# Substitutions in a nanobody against a diguanylate cyclase

The target is a diguanylate cyclase from Desulfobacula toluolica: MRQKHFLTLLIIDIDDFKKINDCYGHQQGDRILREVADVIQFNVREIDVCARYGGEEFAVVLPYADRRIGGMIAERLRKSISQIKGNFHGTTGITKVTVSIGVAVGPHDILDIHGLIHKADMAMYQAKKDGKNRISYSNVH

The starting nanobody, numbered sequentially along its chain: EVQLVESGGGLVQTGDSLRLSCAASGSDFPIEVMAWFRQAPGKQRELVARVDLDRNTRYADFAKVRFTISRDTAKQTVYLQMSSLRPEDTAVYYCAVNNVNDMYWGQGTQVTVSS

The two are predicted to dock like this:
């Protein structure tokens, strides 16, 4: 009687964040982090979990999301974050903010969450290698 | 193309109430989340409140006592009822919505609260 359920994990990393801090200062970098977090919070569902994963990284857990749904949410997040450039106190010199996102899908009752995190992290790294500002999927079957 | 029409901003006195509205049109897909953000002078844009299709709401801490978000799904309109306004609530208030594909922003409406 058990329904088939999937879970999607996203690892989201702000592209060129060190360059942003170096060019515009750490206060501007902190403002970007807060705005990225707010855009993520707006775009996820009530049941989704978003957490700061590292200095410029976020983790998003999407319960009951298969590859199609997880990919659509990830792409929406990528696009939405790229719109941030207009939010920095009217300064016209700020380059738009982009992210690279790794997507990994597993069963909802997964026992090896660390393995899923690793897959999403490697996919995010691949997105950066492929030119940034994009999504990459883990090869999971 | 999704279009957002905000209204209801203006100049008010400390302690006054104000109701913002934002109508969404032109979405090829159902609007899922509707929200208000604000940007005060010299500050980053911040989420004020959001409401989803099931009418679940989430508020920023500064907003949860004094502000109420609601939506009319038939009109695809989101409202922000602001009470007990203070000078620190002075900001441009932006409507934001999403569908399955994209997030969209309004042009913003100015709210100015004088002492």
């Amino acid at each position: 009687m058990r329904q088939k359920h999937f879970l999607t994990l996203l690892i989201i990393d702000i592209d060129d964040f060190k360059k942003i801090n170096d060019c515009y200062g750490h206060q501007q970098g902190d403002r970007i982090l807060r705005e990225v977090a707010d855009v993520i919070q707006f775009n996820v569902r009530e049941i989704d979990v978003c957490a700061r994963y590292g200095g410029e990284e976020f983790a998003v857990v999407l319960p009951y999301a298969d590859r199609r749904i997880g990919g659509m949410i990830a792409e929406r997040l990528r696009k939405s974050i790229s719109q941030i450039k207009g939010n920095f106190h009217g300064t016209t010199g700020i380059t738009k903010v982009t992210v690279s996102i790794g997507v990994a899908v597993g069963p909802h009752d997964i026992l090896d969450i660390h393995g899923l995190i690793h897959k999403a992290d490697m996919a995010m790294y691949q997105a950066k290698k492929d030119g940034k500002n994009r999504i990459s999927y883990s090869n999971v079957h | 193309e999704v279009q957002l029409v905000e209204s209801g901003g203006g100049l008010v006195q400390t302690g006054d109430s104000l109701r913002l509205s934002c109508a969404a049109s032109g979405s090829d897909f159902p609007i899922e989340v509707m929200a208000w953000f604000r940007q005060a002078p010299g500050k980053q844009r911040e989420l004020v409140a959001r409401v989803d299709l099931d009418r679940n709401t989430r508020y920023a801490d500064f907003a949860k006592v004094r502000f109420t978000i609601s939506r009319d799904t038939a009109k695809q309109t989101v409202y922000l009822q602001m009470s007990s306004l203070r000078p620190e609530d002075t900001a441009v208030y932006y409507c934001a919505v999403n569908n399955v594909n994209d997030m969209y922003w309004g042009q913003g409406t100015q709210v100015t609260v004088s002492s």

All structures and binding outcomes here are computational estimates, and none has been measured.

## Asn98Tyr and Val100Met

What do two larger side chains do in the binder's CDR3 loop?

Prediction: The mutant is computed to be strongly unfavorable. Binder Asn98 originally lies against target Phe42 and Arg76 and hydrogen-bonds to target Asn43, while binder Val100 rests on target Met72. The mutant cannot be placed reliably, so its contacts are unknown. The starting design remains the current lead.

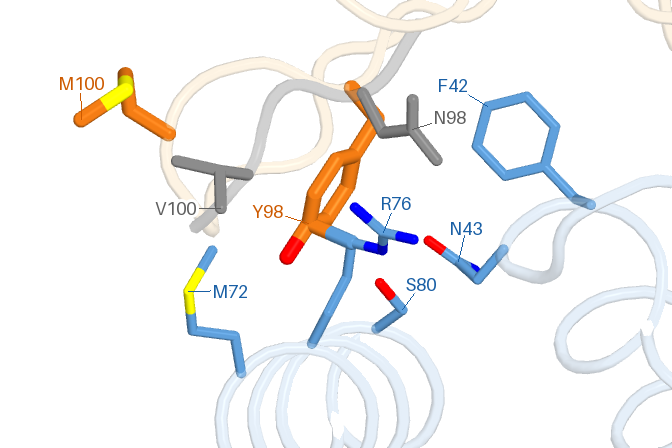
Asn98Tyr and Val100Met near target Phe42, Asn43, Met72 and Arg76, with old side chains gray, new ones orange and target residues blue. The close-ups each come from a single predicted structure, whose polar contacts are dashed; the text goes by what most predictions agree on, which may be fewer bonds.

## Asp102Thr and Met103Tyr

How do threonine and tyrosine fare further along CDR3?

Prediction: This pair is computed to be highly unfavorable. In the current lead, Asp102 forms a salt bridge with target Lys79, and Met103 fits against target Phe42 and Ser80. No dependable pose emerges for the mutant, though losing the charge or crowding Phe42 could be responsible.

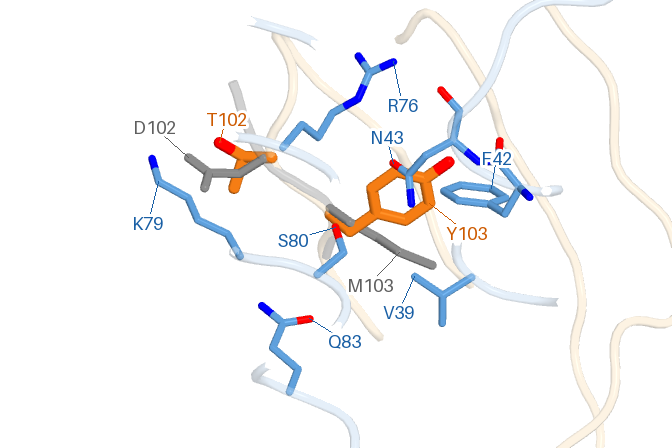
Asp102Thr and Met103Tyr laid onto the earlier pose, near target Phe42, Lys79 and Ser80.

## Asn98Leu and Val100Pro

Do leucine and proline suit the binder's CDR3?

Prediction: Together they are computed to be unfavorable. Leucine is close to asparagine in size but lacks the amide that bonds to target Asn43, and proline replaces the valine touching target Met72. With the mutant's placement uncertain, neither can be singled out.

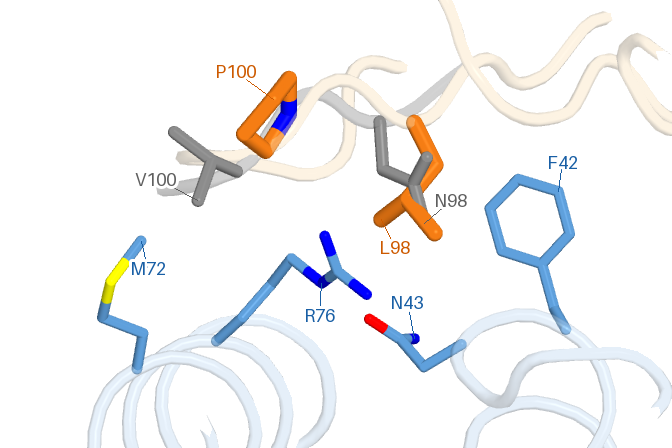
Asn98Leu and Val100Pro with target Phe42, Asn43, Met72 and Arg76.

## Asn99Asp and Val100Pro

What if the same proline comes with an aspartate at binder position 99?

Prediction: The combination is computed to be favorable and becomes the current lead. Binder Asp99 keeps the backbone hydrogen bond to target Arg76, while Pro100 only grazes target Met72 and Arg76. No stronger contact appears. A negative charge near the arginine may help, or proline may steady the loop.

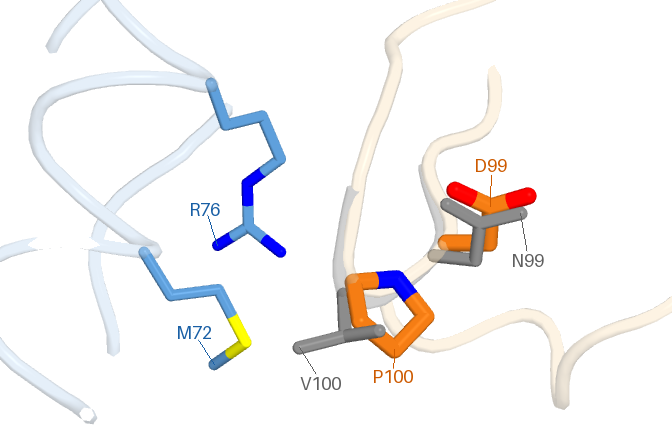
Asn99Asp and Val100Pro beside target Met72 and Arg76.

## Glu32Pro and Asp52Met

What happens when acidic residues in the binder's CDR1 and CDR2 turn nonpolar?

Prediction: The change is computed to be very unfavorable. Proline removes the salt bridge from binder Glu32 to target Arg76, whereas binder Asp52 has only a glancing contact with target Glu46 to lose. The bridge is a plausible cause, but there is no trustworthy pose to confirm it.

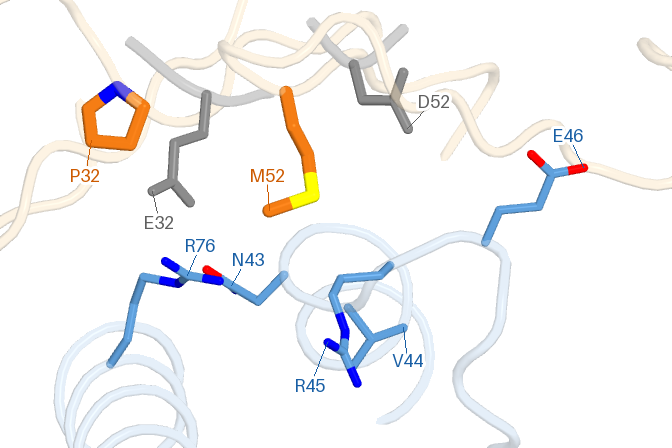
Glu32Pro and Asp52Met near target Glu46 and Arg76.

## Arg50Leu and Pro100Ile

Can branched hydrophobic side chains serve at binder positions 50 and 100?

Prediction: By a wide margin, the mutant is computed to be unfavorable. Binder Arg50 hydrogen-bonds to the backbone of target Gln41, Phe42 and Val44. Leucine still touches Phe42 but cannot make those bonds. Binder Ile100 meets target Met72, and binder Gln44 gains hydrogen bonds to target Glu35 and the Lys85 backbone, apparently without making up the loss.

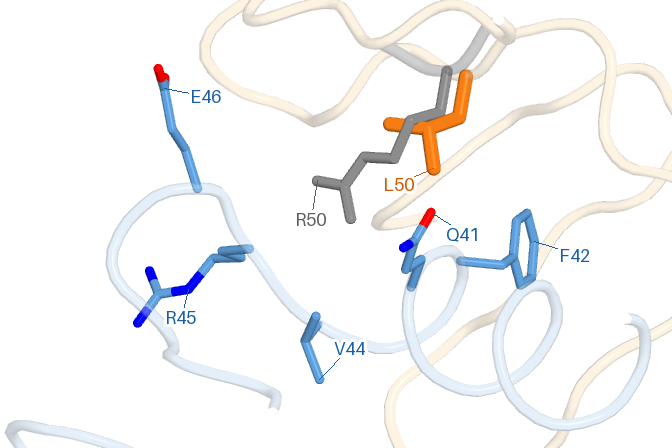
Arg50Leu with target Gln41, Phe42 and Val44.

## Asp28Thr and Val33Ala

How does the binder respond to one less charge and a smaller side chain in CDR1?

Prediction: This mutant is computed to be strongly favorable, and both substitutions join the current lead. Binder residue 28 has no lasting target contact in either form, and Ala33 touches target Phe42 as valine does.

The differences lie elsewhere. Binder Phe37 now meets target Asp38, and binder Gln44 meets target Arg34, while binder Arg50 loses its bond to the target's Gln41 backbone and binder Ala96 eases off Phe42. Alanine may let the nanobody settle differently around that ring, though Asp28Thr could also contribute.

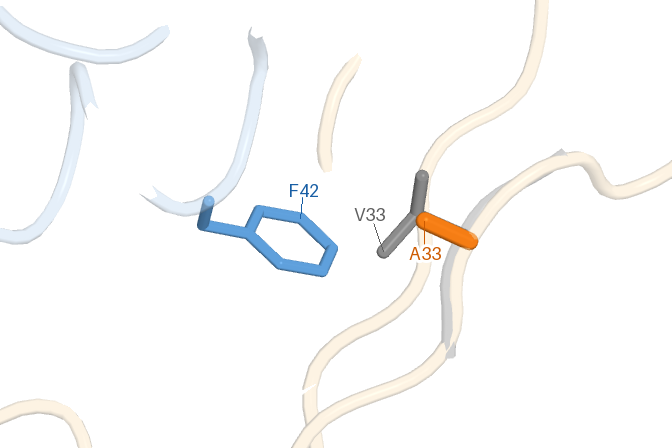
Val33Ala beside target Phe42.

## Ala33Val and Ala96Met

What comes of enlarging two binder alanines next to target Phe42?

Prediction: The result is computed to be sharply unfavorable. The nanobody adopts a different pose, with Val33 brushing target Tyr24 and Gln27 and Met96 just reaching Tyr24. Both positions have left Phe42, which suggests that the space around its ring cannot take the combined bulk.

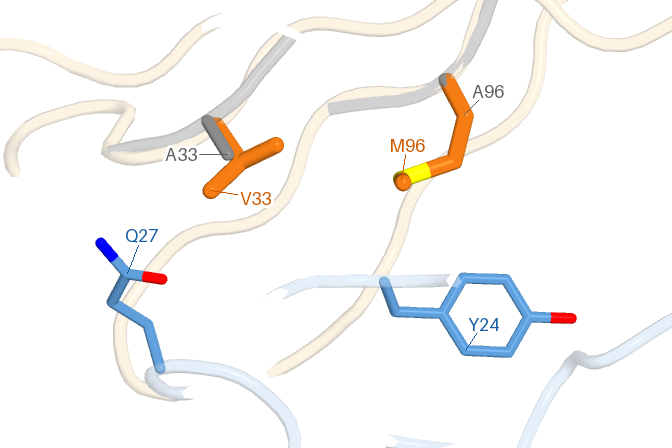
Ala33Val and Ala96Met near target Tyr24 and Gln27, with the old binder laid onto the new pose.

## Asn98His and Pro100Glu

Is there a place for histidine and glutamate in the binder's CDR3?

Prediction: The pair is computed to be roughly neutral, so the current lead stays. Binder His98 keeps contact with target Phe42, Asn43 and Arg76, hydrogen-bonding to the Phe42 backbone instead of Asn43. Binder Glu100 bonds to Arg76 through its own backbone. Histidine may be a fair stand-in for asparagine, or the two substitutions may offset each other.

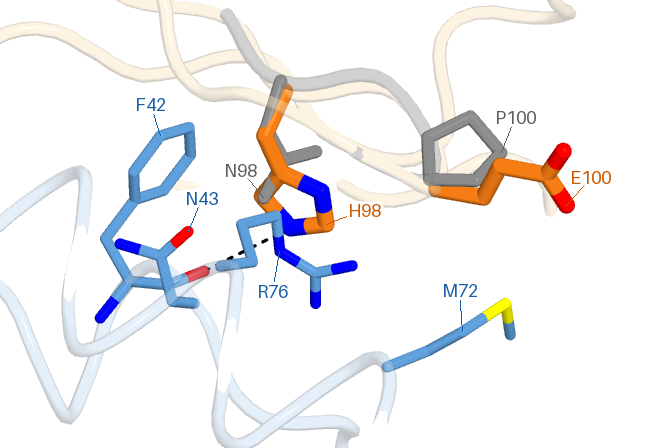
Asn98His and Pro100Glu with target Phe42, Asn43, Met72 and Arg76.

## Val97Thr and Asp99Glu

Do two modest substitutions in the binder's CDR3 matter?

Prediction: They are computed to be markedly unfavorable. Binder residue 97 still skims target Phe42, and residue 99 keeps its backbone bond to target Arg76. The backbone of binder Met103 loses its bond to target Gln83, while that of Pro100 gains one to Arg76. These shifts do not explain so large a drop.

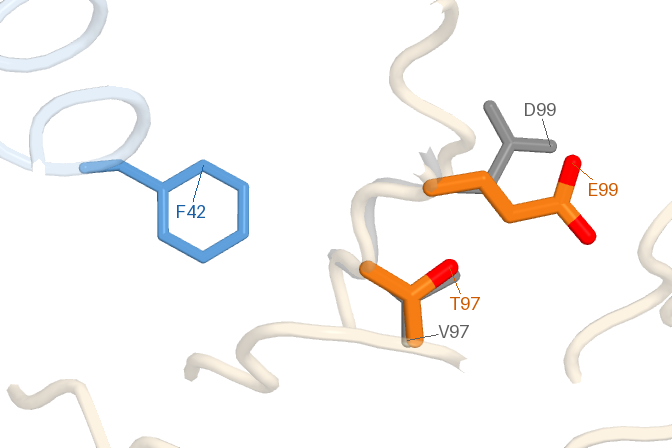
Val97Thr and Asp99Glu near target Phe42.

## Asp52Arg and Asn98Ser

What does a charge reversal at binder position 52 do alongside a serine at 98?

Prediction: The mutant is computed to be strongly unfavorable. Binder Asp52 sits near the similarly charged target Glu46, so arginine looks attractive on paper, yet the complex has no well-defined pose. Serine may be too short to reproduce Asn98's contacts with target Phe42, Asn43 and Arg76.

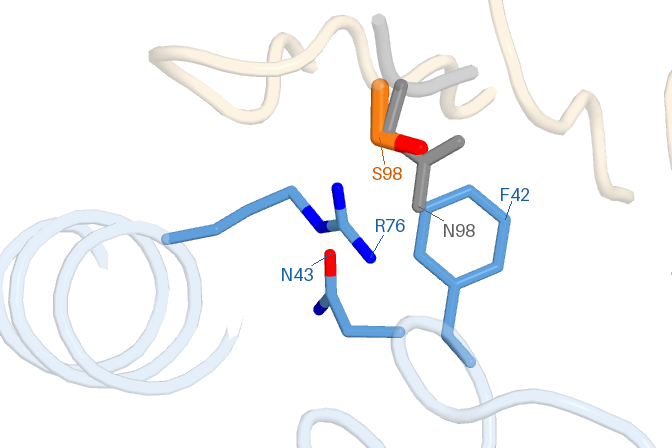
Asn98Ser with target Phe42, Asn43 and Arg76.

## Asn98Tyr and Met103Asp

Can tyrosine and aspartate replace two binder residues that touch target Phe42?

Prediction: This exchange is computed to be highly unfavorable. Aspartate would put a charge where methionine offers Phe42 a nonpolar surface, and tyrosine is much bulkier than the asparagine bonded to target Asn43. Either could hurt, but the mutant's position is unresolved.

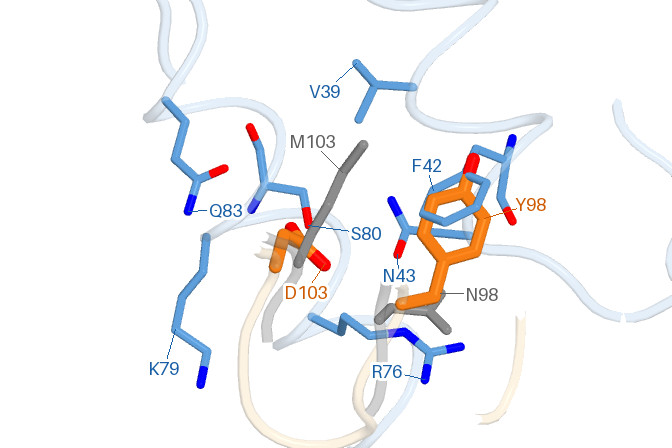
Asn98Tyr and Met103Asp laid onto the earlier pose, near target Phe42, Asn43 and Ser80.

## Asn101Phe and Asp102Phe

How do neighboring phenylalanines fare opposite target Lys79?

Prediction: The two rings are computed to be very unfavorable. In the current lead, Lys79 has a hydrogen bond with the binder's Asn101 backbone and a salt bridge with Asp102. Both disappear as binder Phe101 leans on target Met72 and Phe102 on Lys79. Nonpolar contact seems a poor replacement for these polar pairings.

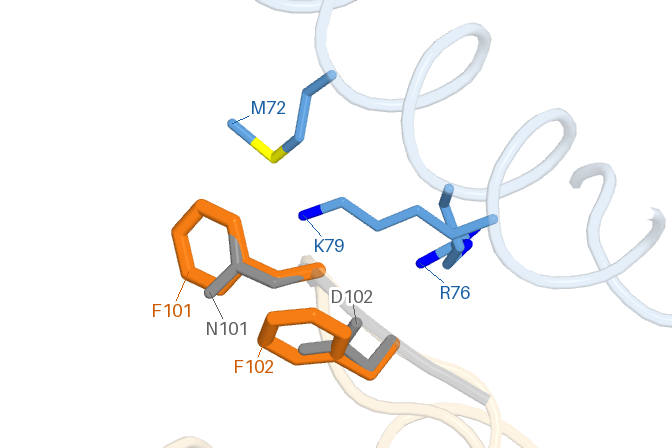
Asn101Phe and Asp102Phe with target Met72, Arg76 and Lys79.

## Ala33Val and Asn98Arg

What if valine returns to binder position 33 with an arginine at 98?

Prediction: The outcome is computed to be heavily unfavorable. Val33 still touches target Phe42, and Arg98 bonds to the backbone of target Phe42 and Val44, but it also brings a positive charge close to target Arg76. The salt bridge from binder Glu32 to Arg76 goes, as do the contacts of binder Phe37 with target Asp38 and binder Met103 with target Gln83. Repulsion and the larger valine may both contribute.

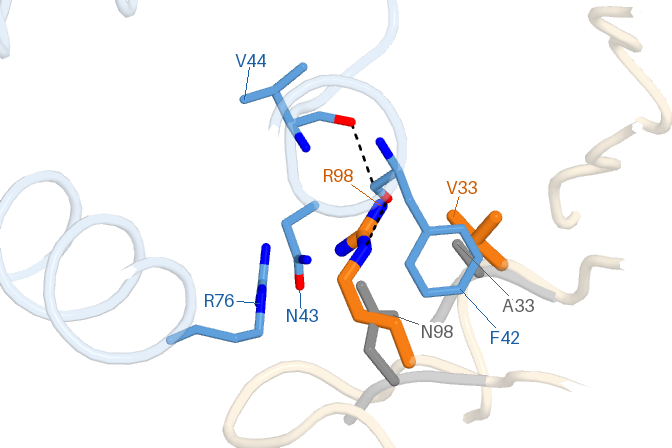
Ala33Val and Asn98Arg near target Phe42, Val44 and Arg76.

## Asn101Tyr and Met103Trp

Does the binder's CDR3 accommodate two large aromatics?

Prediction: They are computed to be strongly unfavorable. The original Asn101 and Met103 bond through their backbones to target Lys79 and Gln83, respectively. A rigid tryptophan may not fit where flexible methionine meets target Phe42 and Ser80, although no reliable structure shows this.

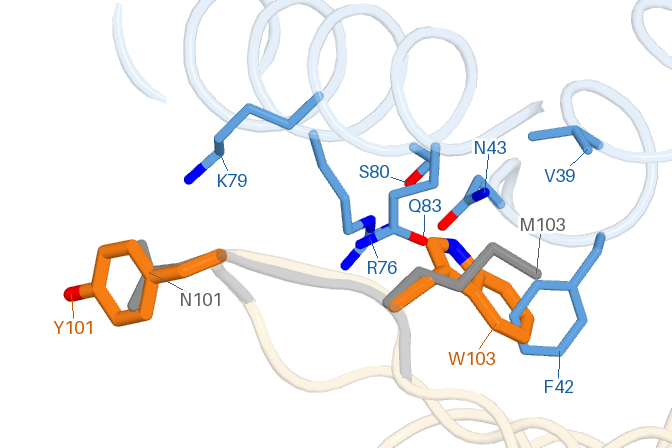
Asn101Tyr and Met103Trp laid onto the earlier pose, near target Phe42, Lys79, Ser80 and Gln83.

## Ala33Pro and Asn98Arg

How does arginine at binder position 98 behave with proline at 33?

Prediction: This pairing is computed to be unfavorable by a large margin. Both original residues touch target Phe42, and the mutant's contacts cannot be assigned. Arginine may again repel target Arg76, while proline could distort the binder's backbone.

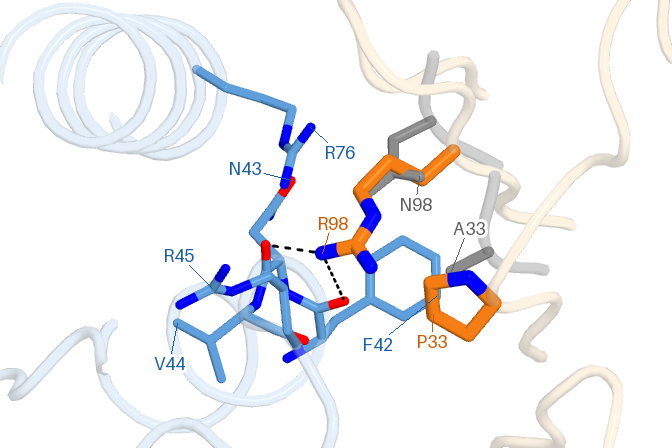
Ala33Pro and Asn98Arg with target Phe42, Asn43 and Arg76.

## Asp52Leu and Asn98Met

What about nonpolar side chains at binder positions 52 and 98?

Prediction: The mutant is computed to be very unfavorable. Leucine removes the like charge near target Glu46, but methionine gives up the amide that bonds to target Asn43. The pose is too uncertain to separate their effects.

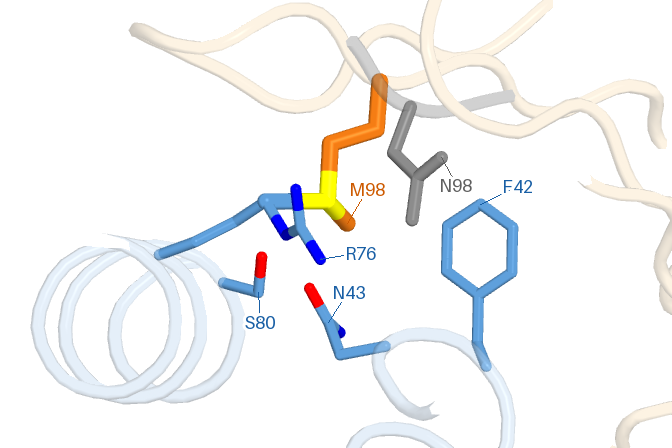
Asn98Met near target Phe42, Asn43, Arg76 and Ser80.

## Asp52Leu and Pro100Gln

How does that leucine fare with binder Asn98 intact and glutamine at 100?

Prediction: These substitutions are computed to be strongly unfavorable, and no convincing pose results. Binder Asp52 lies near target Glu46, and Pro100 makes only light contact with target Met72 and Arg76, so the old contacts do not explain the loss.

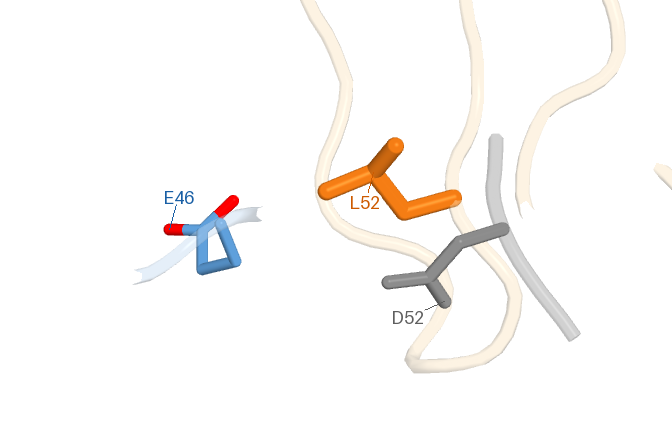
Asp52Leu beside target Glu46.

## The resulting design

The best design carries Asp28Thr, Val33Ala, Asn99Asp and Val100Pro. It is computed to be far more favorable than the start, and its interface is predicted with confidence.

Its sequence is: EVQLVESGGGLVQTGDSLRLSCAASGSTFPIEAMAWFRQAPGKQRELVARVDLDRNTRYADFAKVRFTISRDTAKQTVYLQMSSLRPEDTAVYYCAVNDPNDMYWGQGTQVTVSS

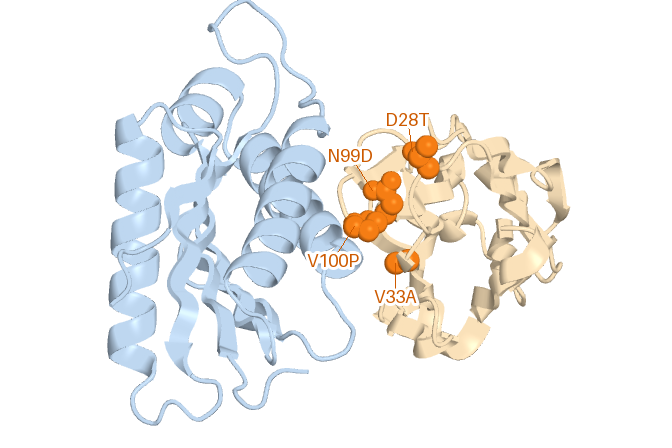
The final complex, with the target pale blue, the binder pale orange and side chains that differ from the start as orange spheres.

## What this target wants from a binder

The predictions favor a close fit around target Phe42, supplied by binder Ala33, Ala35, Phe37, Arg50, Asn98 and Met103. Small side chains appear to suit binder positions 33 and 96, and flexible, nonpolar methionine suits 103. At 98, asparagine combines contact with Phe42 and a hydrogen bond to target Asn43; histidine is the only replacement found in a mutant that holds level.

Around that center, the predictions favor polar partners: binder Arg50 for the target's backbone at Phe42 and Val44, and acidic residues at binder positions 32 and 102 for target Arg76 and Lys79. Binder Asp99 and Pro100 are favorable as a pair.

Because every mutant carries two substitutions, these single-position preferences are inferences. With that limit, the predictions favor avoiding extra bulk around target Phe42, positive charge beside target Arg76, and hydrophobic replacements for salt bridges or hydrogen-bonding side chains. They also favor leaving binder Asp52 alone: despite its like-charged neighbor, every mutant that replaces it is computed to be strongly unfavorable.